# Reading a minibinder's interface with a twin-arginine translocation signal protein

The surface this binder covered was mostly loops, with some helix at the margins. The target was a Pseudomonadota protein annotated as a twin-arginine translocation pathway signal, and the 77-residue minibinder met it largely through its strands.

Target: MTISRNPRSASFAANPPRRQWFTTALPLLGAGLAIALLPGMSRSATNTPTPLEVWKDPNCGCCQDWVDHMQANGFAVKVHATGNNAVRAQLGLPQKLGSCHTALVGGYVVEGHVPASDVRALLQQKPKALGLAVPGMPVGSPGMDGPAYGDRRDPYDVLLVARDGSTRVFKSYNKKAST

Starting binder: METIILKNGIKAKVSKFPGQVSFGFTYDGKRFFVMFMYYEDDDDWAFLSGPEALYLIENYEEVYEELFEEAEKWLER

Folding the sequences together gives this model.
């Protein structure tokens, strides 16, 4: 692995390989057409906060900022202040997709600084998948966007992770318009 | 939560978990969080870097190296 004994050569777990993709990133068939099946869900999101469990290191400030982001967006968060490396492995998420915190919500794994809106979309679409991941700690993602980072917003992808560990882009952020 | 004192007097809070150790401290007016993990899939140690950790490597390498040595003692390479 690139991040071993030589910190200068490969210290970027937060810098995953470029966008991981299948060439078959087919358009989500019927995602827009399934909206008609949601007429009764408006009250459940506003009346009953969505339960979410998170495992985070007690020293991790950006993890706590992500928890605050999720709480502000209708999630009821239960925090396990126990680190997350073992839980990620137990839940079957590939280690190379890892971040500083791991969450479980609606039967899905949510790894790292995933925007609450994308977690909502995941729970609405209910794809056959393991969950979502934002590897590392991209500057500009939720919890990595406080005053210490100024106006800096780095490009990152939210990845949809299949049960076999393969990924495709679920949503992209801070991309340049020309690329 | 354990605290260690680094060579230059920095008090670092240490969290230790299976295959994982982190250090939290303030130095030169900045907060740092540095996390080391063992990624069994890669059969290798990983440094979960962020902008704070990269800043530490680039500007206070001796501090980073001391943290890495402490992490190695725990992670059992």
């Amino acid at each position: 692995m690139t991040i071993s004994r030589n910190p200068r050569s490969a210290s970027f777990a937060a810098n995953p390989p470029r966008r991981q993709w299948f060439t078959t990133a087919l358009p989500l068939l019927g995602a827009g057409l399934a909206i008609a099946l949601l007429p009764g869900m408006s009250r459940s999101a506003t009346n009953t906060p969505t339960p979410l469990e998170v495992w985070k290191d007690p020293n991790c400030g950006c993890c706590q900022d992500w928890v605050d982001h999720m709480q502000a967006n209708g999630f009821a968060v239960k925090v396990h202040a126990t680190g997350n490396n073992a839980v990620r492995a137990q839940l079957g998420l590939p280690q190379k997709l890892g971040s500083c915190h791991t969450a479980l919500v609606g039967g899905y794994v949510v790894e790292g600084h995933v925007p609450a809106s994308d977690v909502r979309a995941l729970l609405q679409q209910k794809p056959k998948a393991l969950g979502l991941a934002v590897p590392g700690m991209p500057v500009g993602s939720p919890g990595m966007d406080g005053p210490a980072y100024g106006d800096r917003r780095d490009p990152y992808d939210v990845l949809l992770v299949a049960r076999d560990g393969s990924t495709r882009v679920f949503k992209s952020y801070n991309k340049k318009a020309s690329t | 939560m354990e605290t260690i004192i680094l060579k230059n007097g920095i008090k670092a809070k240490v969290s230790k978990f299976p295959g994982q150790v982190s250090f939290g401290f303030t130095y030169d007016g900045k907060r740092f969080f540095v996390m080391f993990m063992y990624y069994e899939d890669d059969d290798d140690w990983a440094f979960l870097s962020g902008p704070e950790a990269l800043y530490l490597i680039e500007n206070y390498e001796e501090v980073y190296e001391e943290l890495f040595e402490e992490a190695e003692k725990w992670l059992e390479r």

All structures and binding outcomes here came from computation, not experiment. Each mutant was made from, and compared with, the best binder so far, called the parent.

## Strand 5, its neighboring loop and the target's D57

With L54→V, predicted affinity was maintained. Neither side chain made steady contact from this binder loop. The pose shifted and binder L48 lost target M137, at no evident cost. The parent stayed.

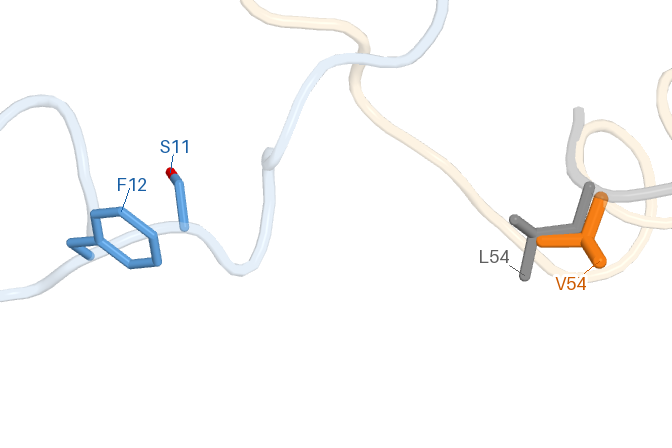
L54→V near target S11 and F12, with the old side chain gray, the new one orange and target residues blue. Here and below, any dashes link polar atoms that lie close in one sampled model; the description keeps to bonds found in a majority of the models.

S49→A appeared inconsequential for predicted binding and was not kept. The strand 5 serine had only grazed target S11 and M137, and alanine still grazed M137, so the hydroxyl probably contributed little.

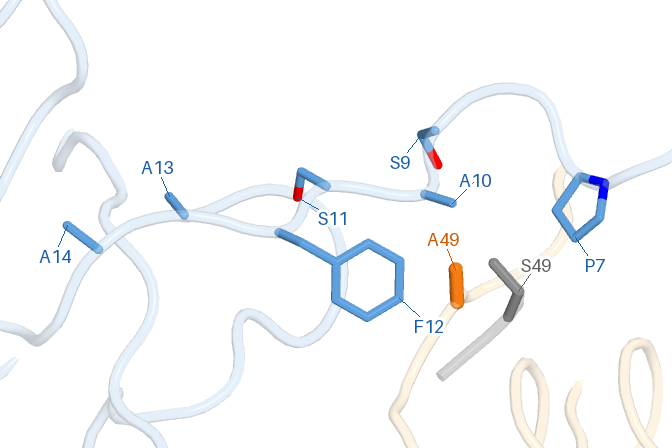
S49→A with target S11, F12 and nearby residues.

For S22→R/R77→G, binding was expected to fall far below the parent's, and no reliable pose emerged. Binder S22, on strand 3, had hydrogen-bonded to target D57, while loop residue R77 had no steady contact. Arginine may be too bulky for the serine's place despite complementing the aspartate's charge, though neither mutation was tried alone.

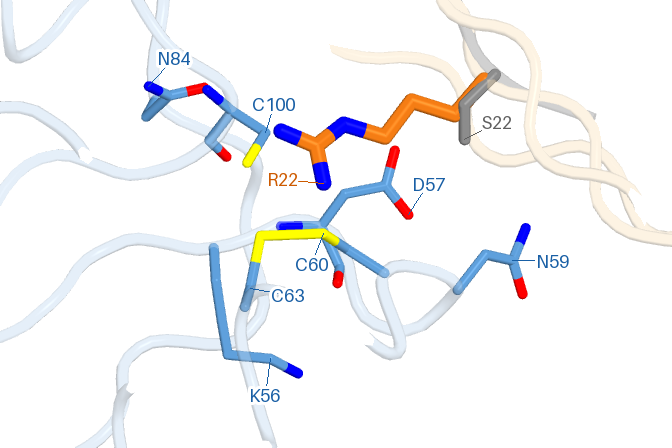
S22→R near target D57, N59 and C60, with the mutant laid onto the parent's pose.

The predicted effect of G50→E was stronger binding, and this mutant became the parent. The strand 5 glycine had brushed target M137, whereas glutamate reached toward target C62 and Y149. The pose shifted and binder L48 lost target C100. Such light new contacts did not clearly explain the gain.

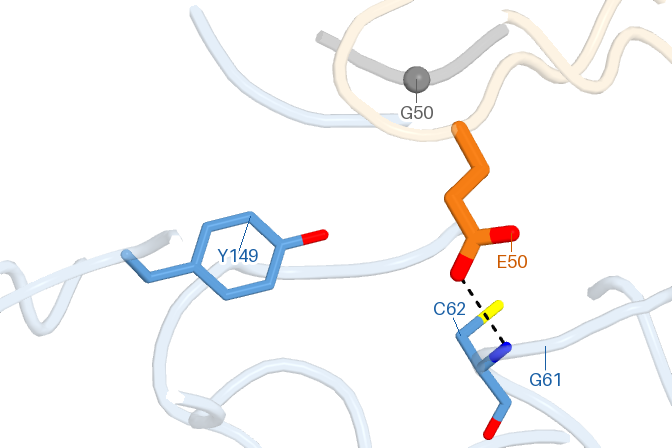
G50→E with target G61, C62 and Y149, the old binder laid onto the new pose.

## Around the target's G83–N85 and N-terminus

Predicted affinity dropped sharply after F17→G. The strand 2 ring had rested against target D57, P58, T82 and G83, while glycine merely grazed target N85. Binder S15, G19 and Q20 lost hydrogen bonds as well. Despite new contacts elsewhere, the ring's broad packing was apparently hard to replace.

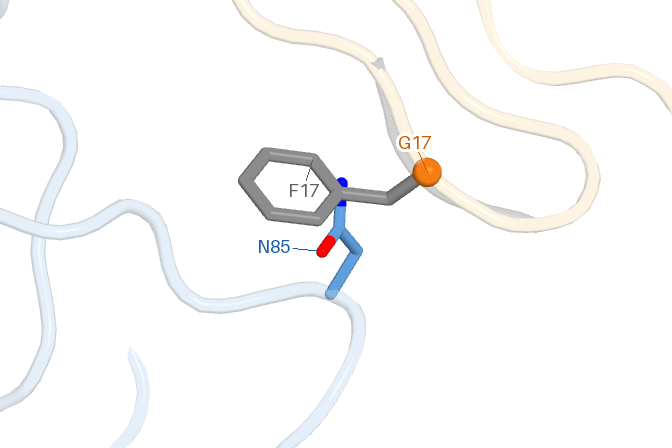
F17→G with target N85, the old binder laid onto the new pose.

Y38→H/Y64→T appeared detrimental to predicted binding. On strand 4, histidine preserved the backbone hydrogen bond to target N85. On the helix, threonine gave up tyrosine's packing and hydrogen bond with target P7. Binder Y39 also lost its bond to target Q95. Either mutation could have been responsible, and both were dropped.

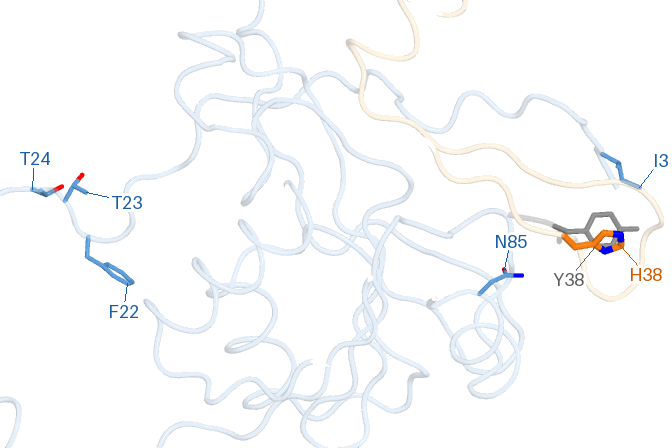
Y38→H with target N85, I3 and F22–T24.

With F68→L, binding was expected to decrease. The phenylalanine on the binder's helix had leaned against target R5, and leucine made no steady contact. A broad aromatic face probably suited this N-terminal stretch better than a smaller, branched side chain.

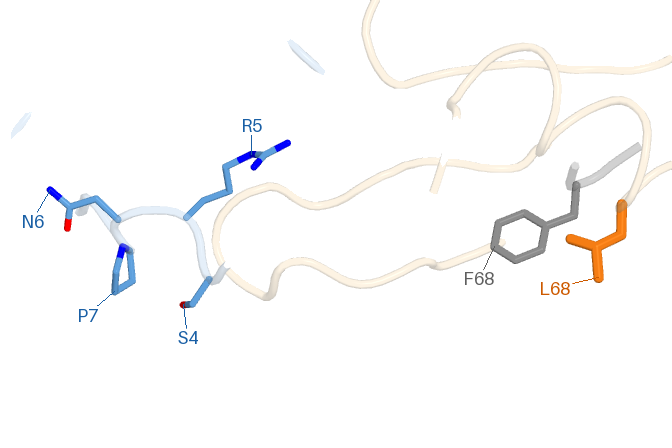
F68→L beside target S4, R5, N6 and P7.

The computed effect of D43→L was much weaker binding. The strand 5 aspartate had only skimmed target S4, so its own contact explained little. In the shifted pose, binder Y38 and Y39 lost target N85 and binder L48 lost target S99, suggesting that aspartate helped hold the local structure.

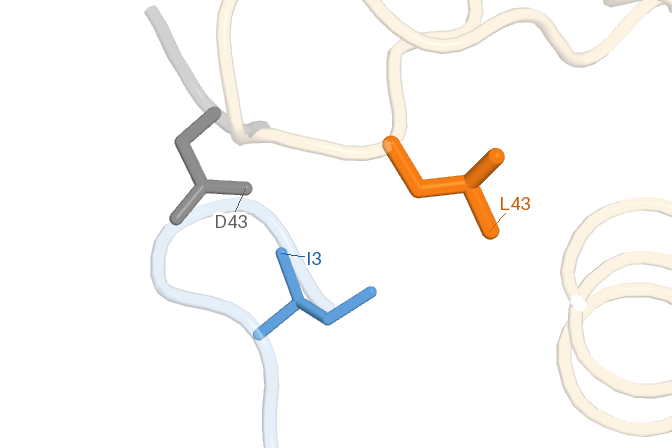
D43→L with target I3, the old binder laid onto the new pose.

Modelled affinity decreased with W45→S/A46→M, both on strand 5. Tryptophan had grazed target S4, and serine hydrogen-bonded to that residue's backbone. Methionine reached target K96, where alanine had no steady contact. However, binder F17 lost target D57 and binder Y39 lost its bond to target Q95, which may have outweighed the additions.

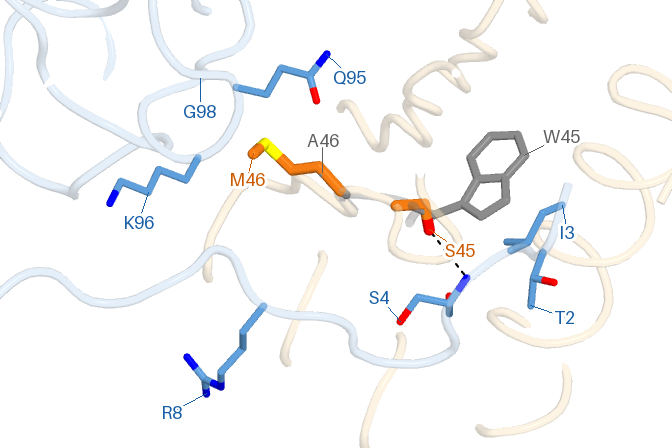
W45→S/A46→M with target S4, Q95 and K96 among the residues drawn.

## Binder loops facing the target's N85 and Q95

G19→N appeared severely detrimental to predicted binding. The loop glycine's backbone had hydrogen-bonded to target N85, but asparagine made no steady contact, and binder F17 came away from target D57 and P58. Glycine may have allowed a tight backbone geometry that asparagine could not match here.

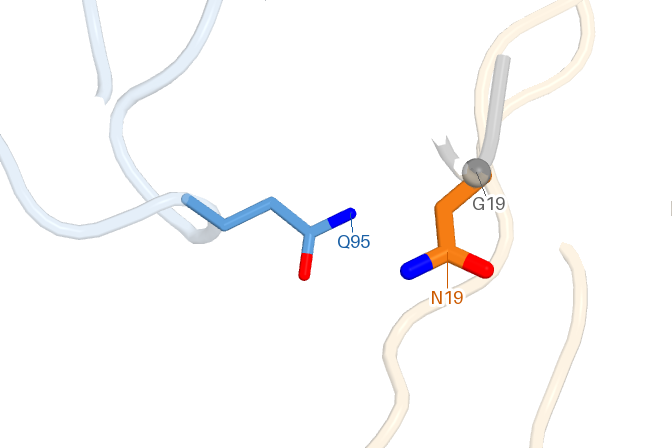
G19→N with target Q95, the old binder laid onto the new pose.

The E40→L/L54→T mutant was expected to bind less well than the parent. Binder E40 had made a backbone hydrogen bond to target Q95, which vanished with leucine, while position 54 remained out of steady contact. A side chain can disturb a backbone bond by reshaping its loop, although the threonine could also have contributed.

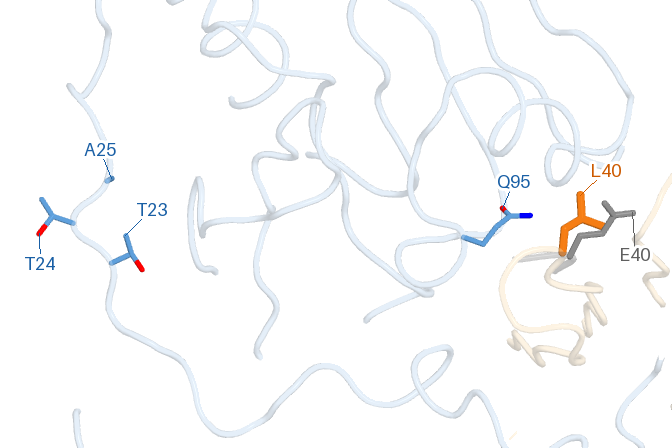
E40→L with target Q95 and T23–A25.

## Across the sheet, from the target's P58 to M137

L48→I was predicted to make binding neither stronger nor weaker, so the parent stayed. Both isomers sat against target S99 from strand 5, and moving the branch point added no new partner.

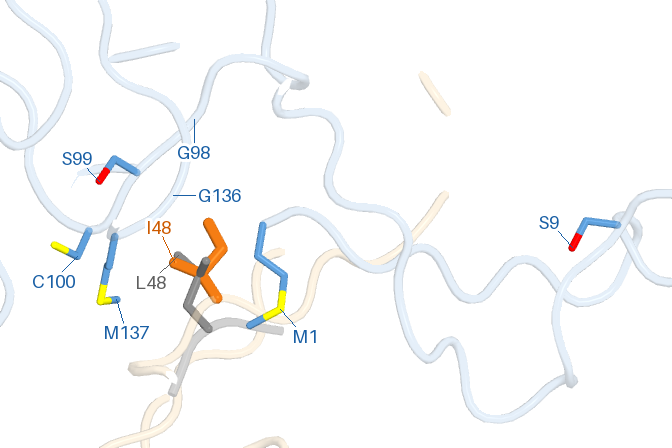
L48→I with target S99, C100 and M137 among the residues drawn.

Predicted affinity held level with F17→H/L54→I, and the pair was not kept. Histidine retained phenylalanine's packing against target P58, T82 and G83, and hydrogen-bonded to target D57 and the T82 backbone. Position 54 again had no steady contact. Given the glycine result, a flat ring at binder position 17 seemed to matter more than its polarity.

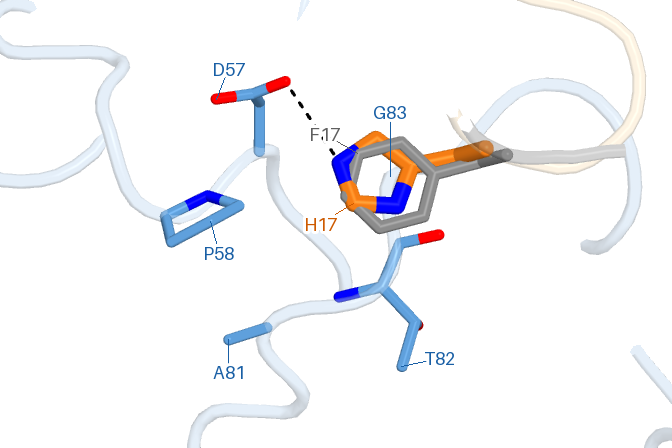
F17→H with target D57, P58, T82 and G83.

P18→M/E61→T appeared highly detrimental to predicted binding, leaving no trustworthy pose. The binder's loop proline had lightly touched target N85 and A86, and its helical E61 had no steady contact. Losing proline's rigidity or placing a β-branched residue in the helix might each have unsettled the binder.

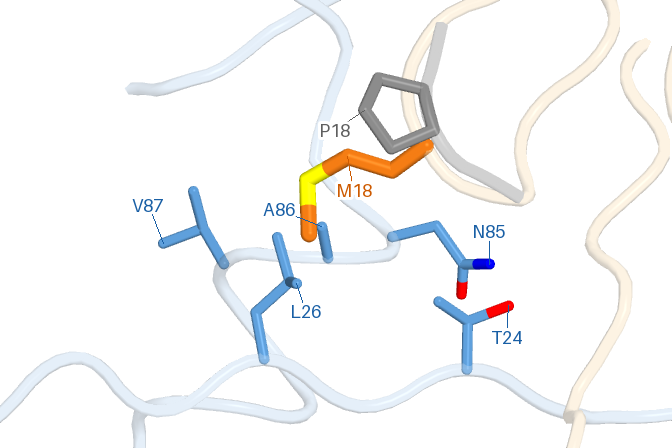
P18→M near target N85, A86 and V87, with the mutant laid onto the parent's pose.

With W45→I, binding was expected to stay level, and the parent was retained. Tryptophan's slight contact with target S4 gave way to a backbone-to-backbone hydrogen bond with target R5. The large ring thus seemed dispensable with a strand-favoring hydrophobic residue in its place.

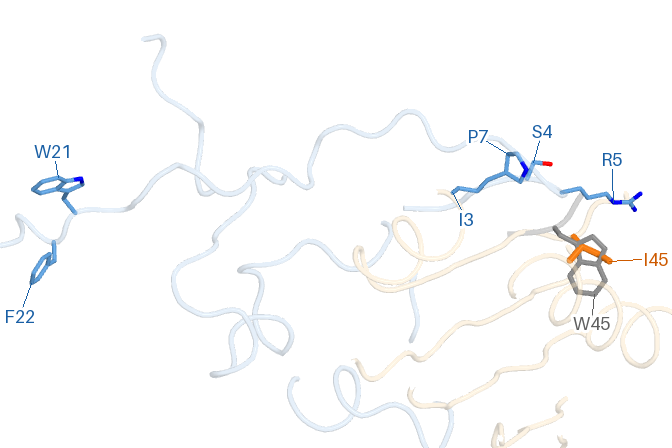
W45→I with target S4, R5 and P7 among the residues drawn.

The predicted effect of L48→M/Y64→F was stronger binding, making this the new parent. Leucine had contacted only target S99, while the longer, flexible methionine also reached target C100 and M137. On the helix, phenylalanine lost tyrosine's contacts with target P7. Better filling of the sulfur-rich patch was a plausible cause, but neither mutation was isolated.

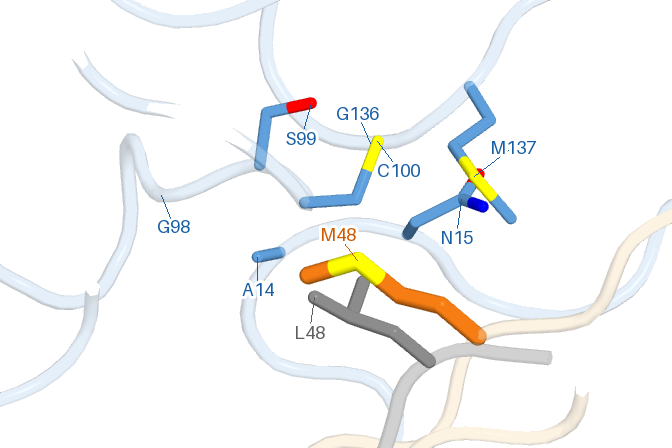
L48→M with target S99, C100, G136 and M137.

## The whole interface

The best design carried L48→M/G50→E/Y64→F and was predicted to bind far better than the start, with a confidently modelled interface.

Final binder: METIILKNGIKAKVSKFPGQVSFGFTYDGKRFFVMFMYYEDDDDWAFMSEPEALYLIENYEEVFEELFEEAEKWLER

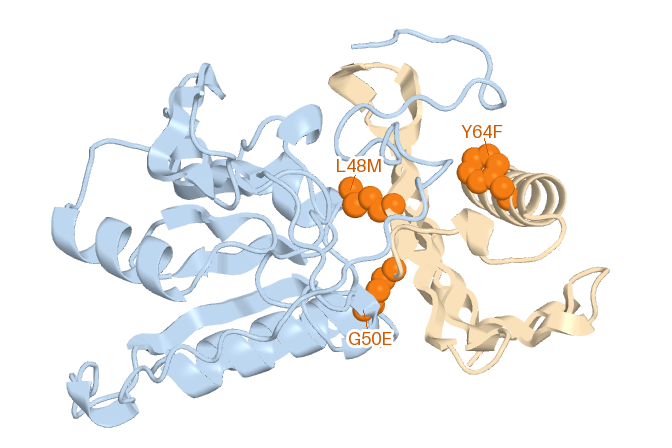
The final complex, with the target pale blue, the binder pale orange and side chains that differ from the start as orange spheres.

The predictions favored a ring at binder position 17 over target P58, T82 and G83, with small polar S15 and S22 hydrogen-bonding to target D57. Binder G19, Q20 and Y38 held target N85, and the binder's E40 backbone held target Q95.

Hydrophobic binder residues F33, M35 and M48 covered the region of target C60, C100 and M137, and aromatic F68 suited the target's N-terminus. Glutamate was favored at binder position 50, where it ended up hydrogen-bonded to the target's C62 backbone despite the like charge of target D65 nearby. Binder R31 and E52 formed salt bridges with target D65 and R152, respectively, though neither position was mutated.

The predictions argued against removing the ring at binder position 17 or 68, enlarging G19, or putting leucine at 43. Less certainly, since they came in pairs, they disfavored arginine at 22 and replacing P18 or E40. Even binder residues with little direct contact could be costly to change, probably because they positioned the ones that carried the interface.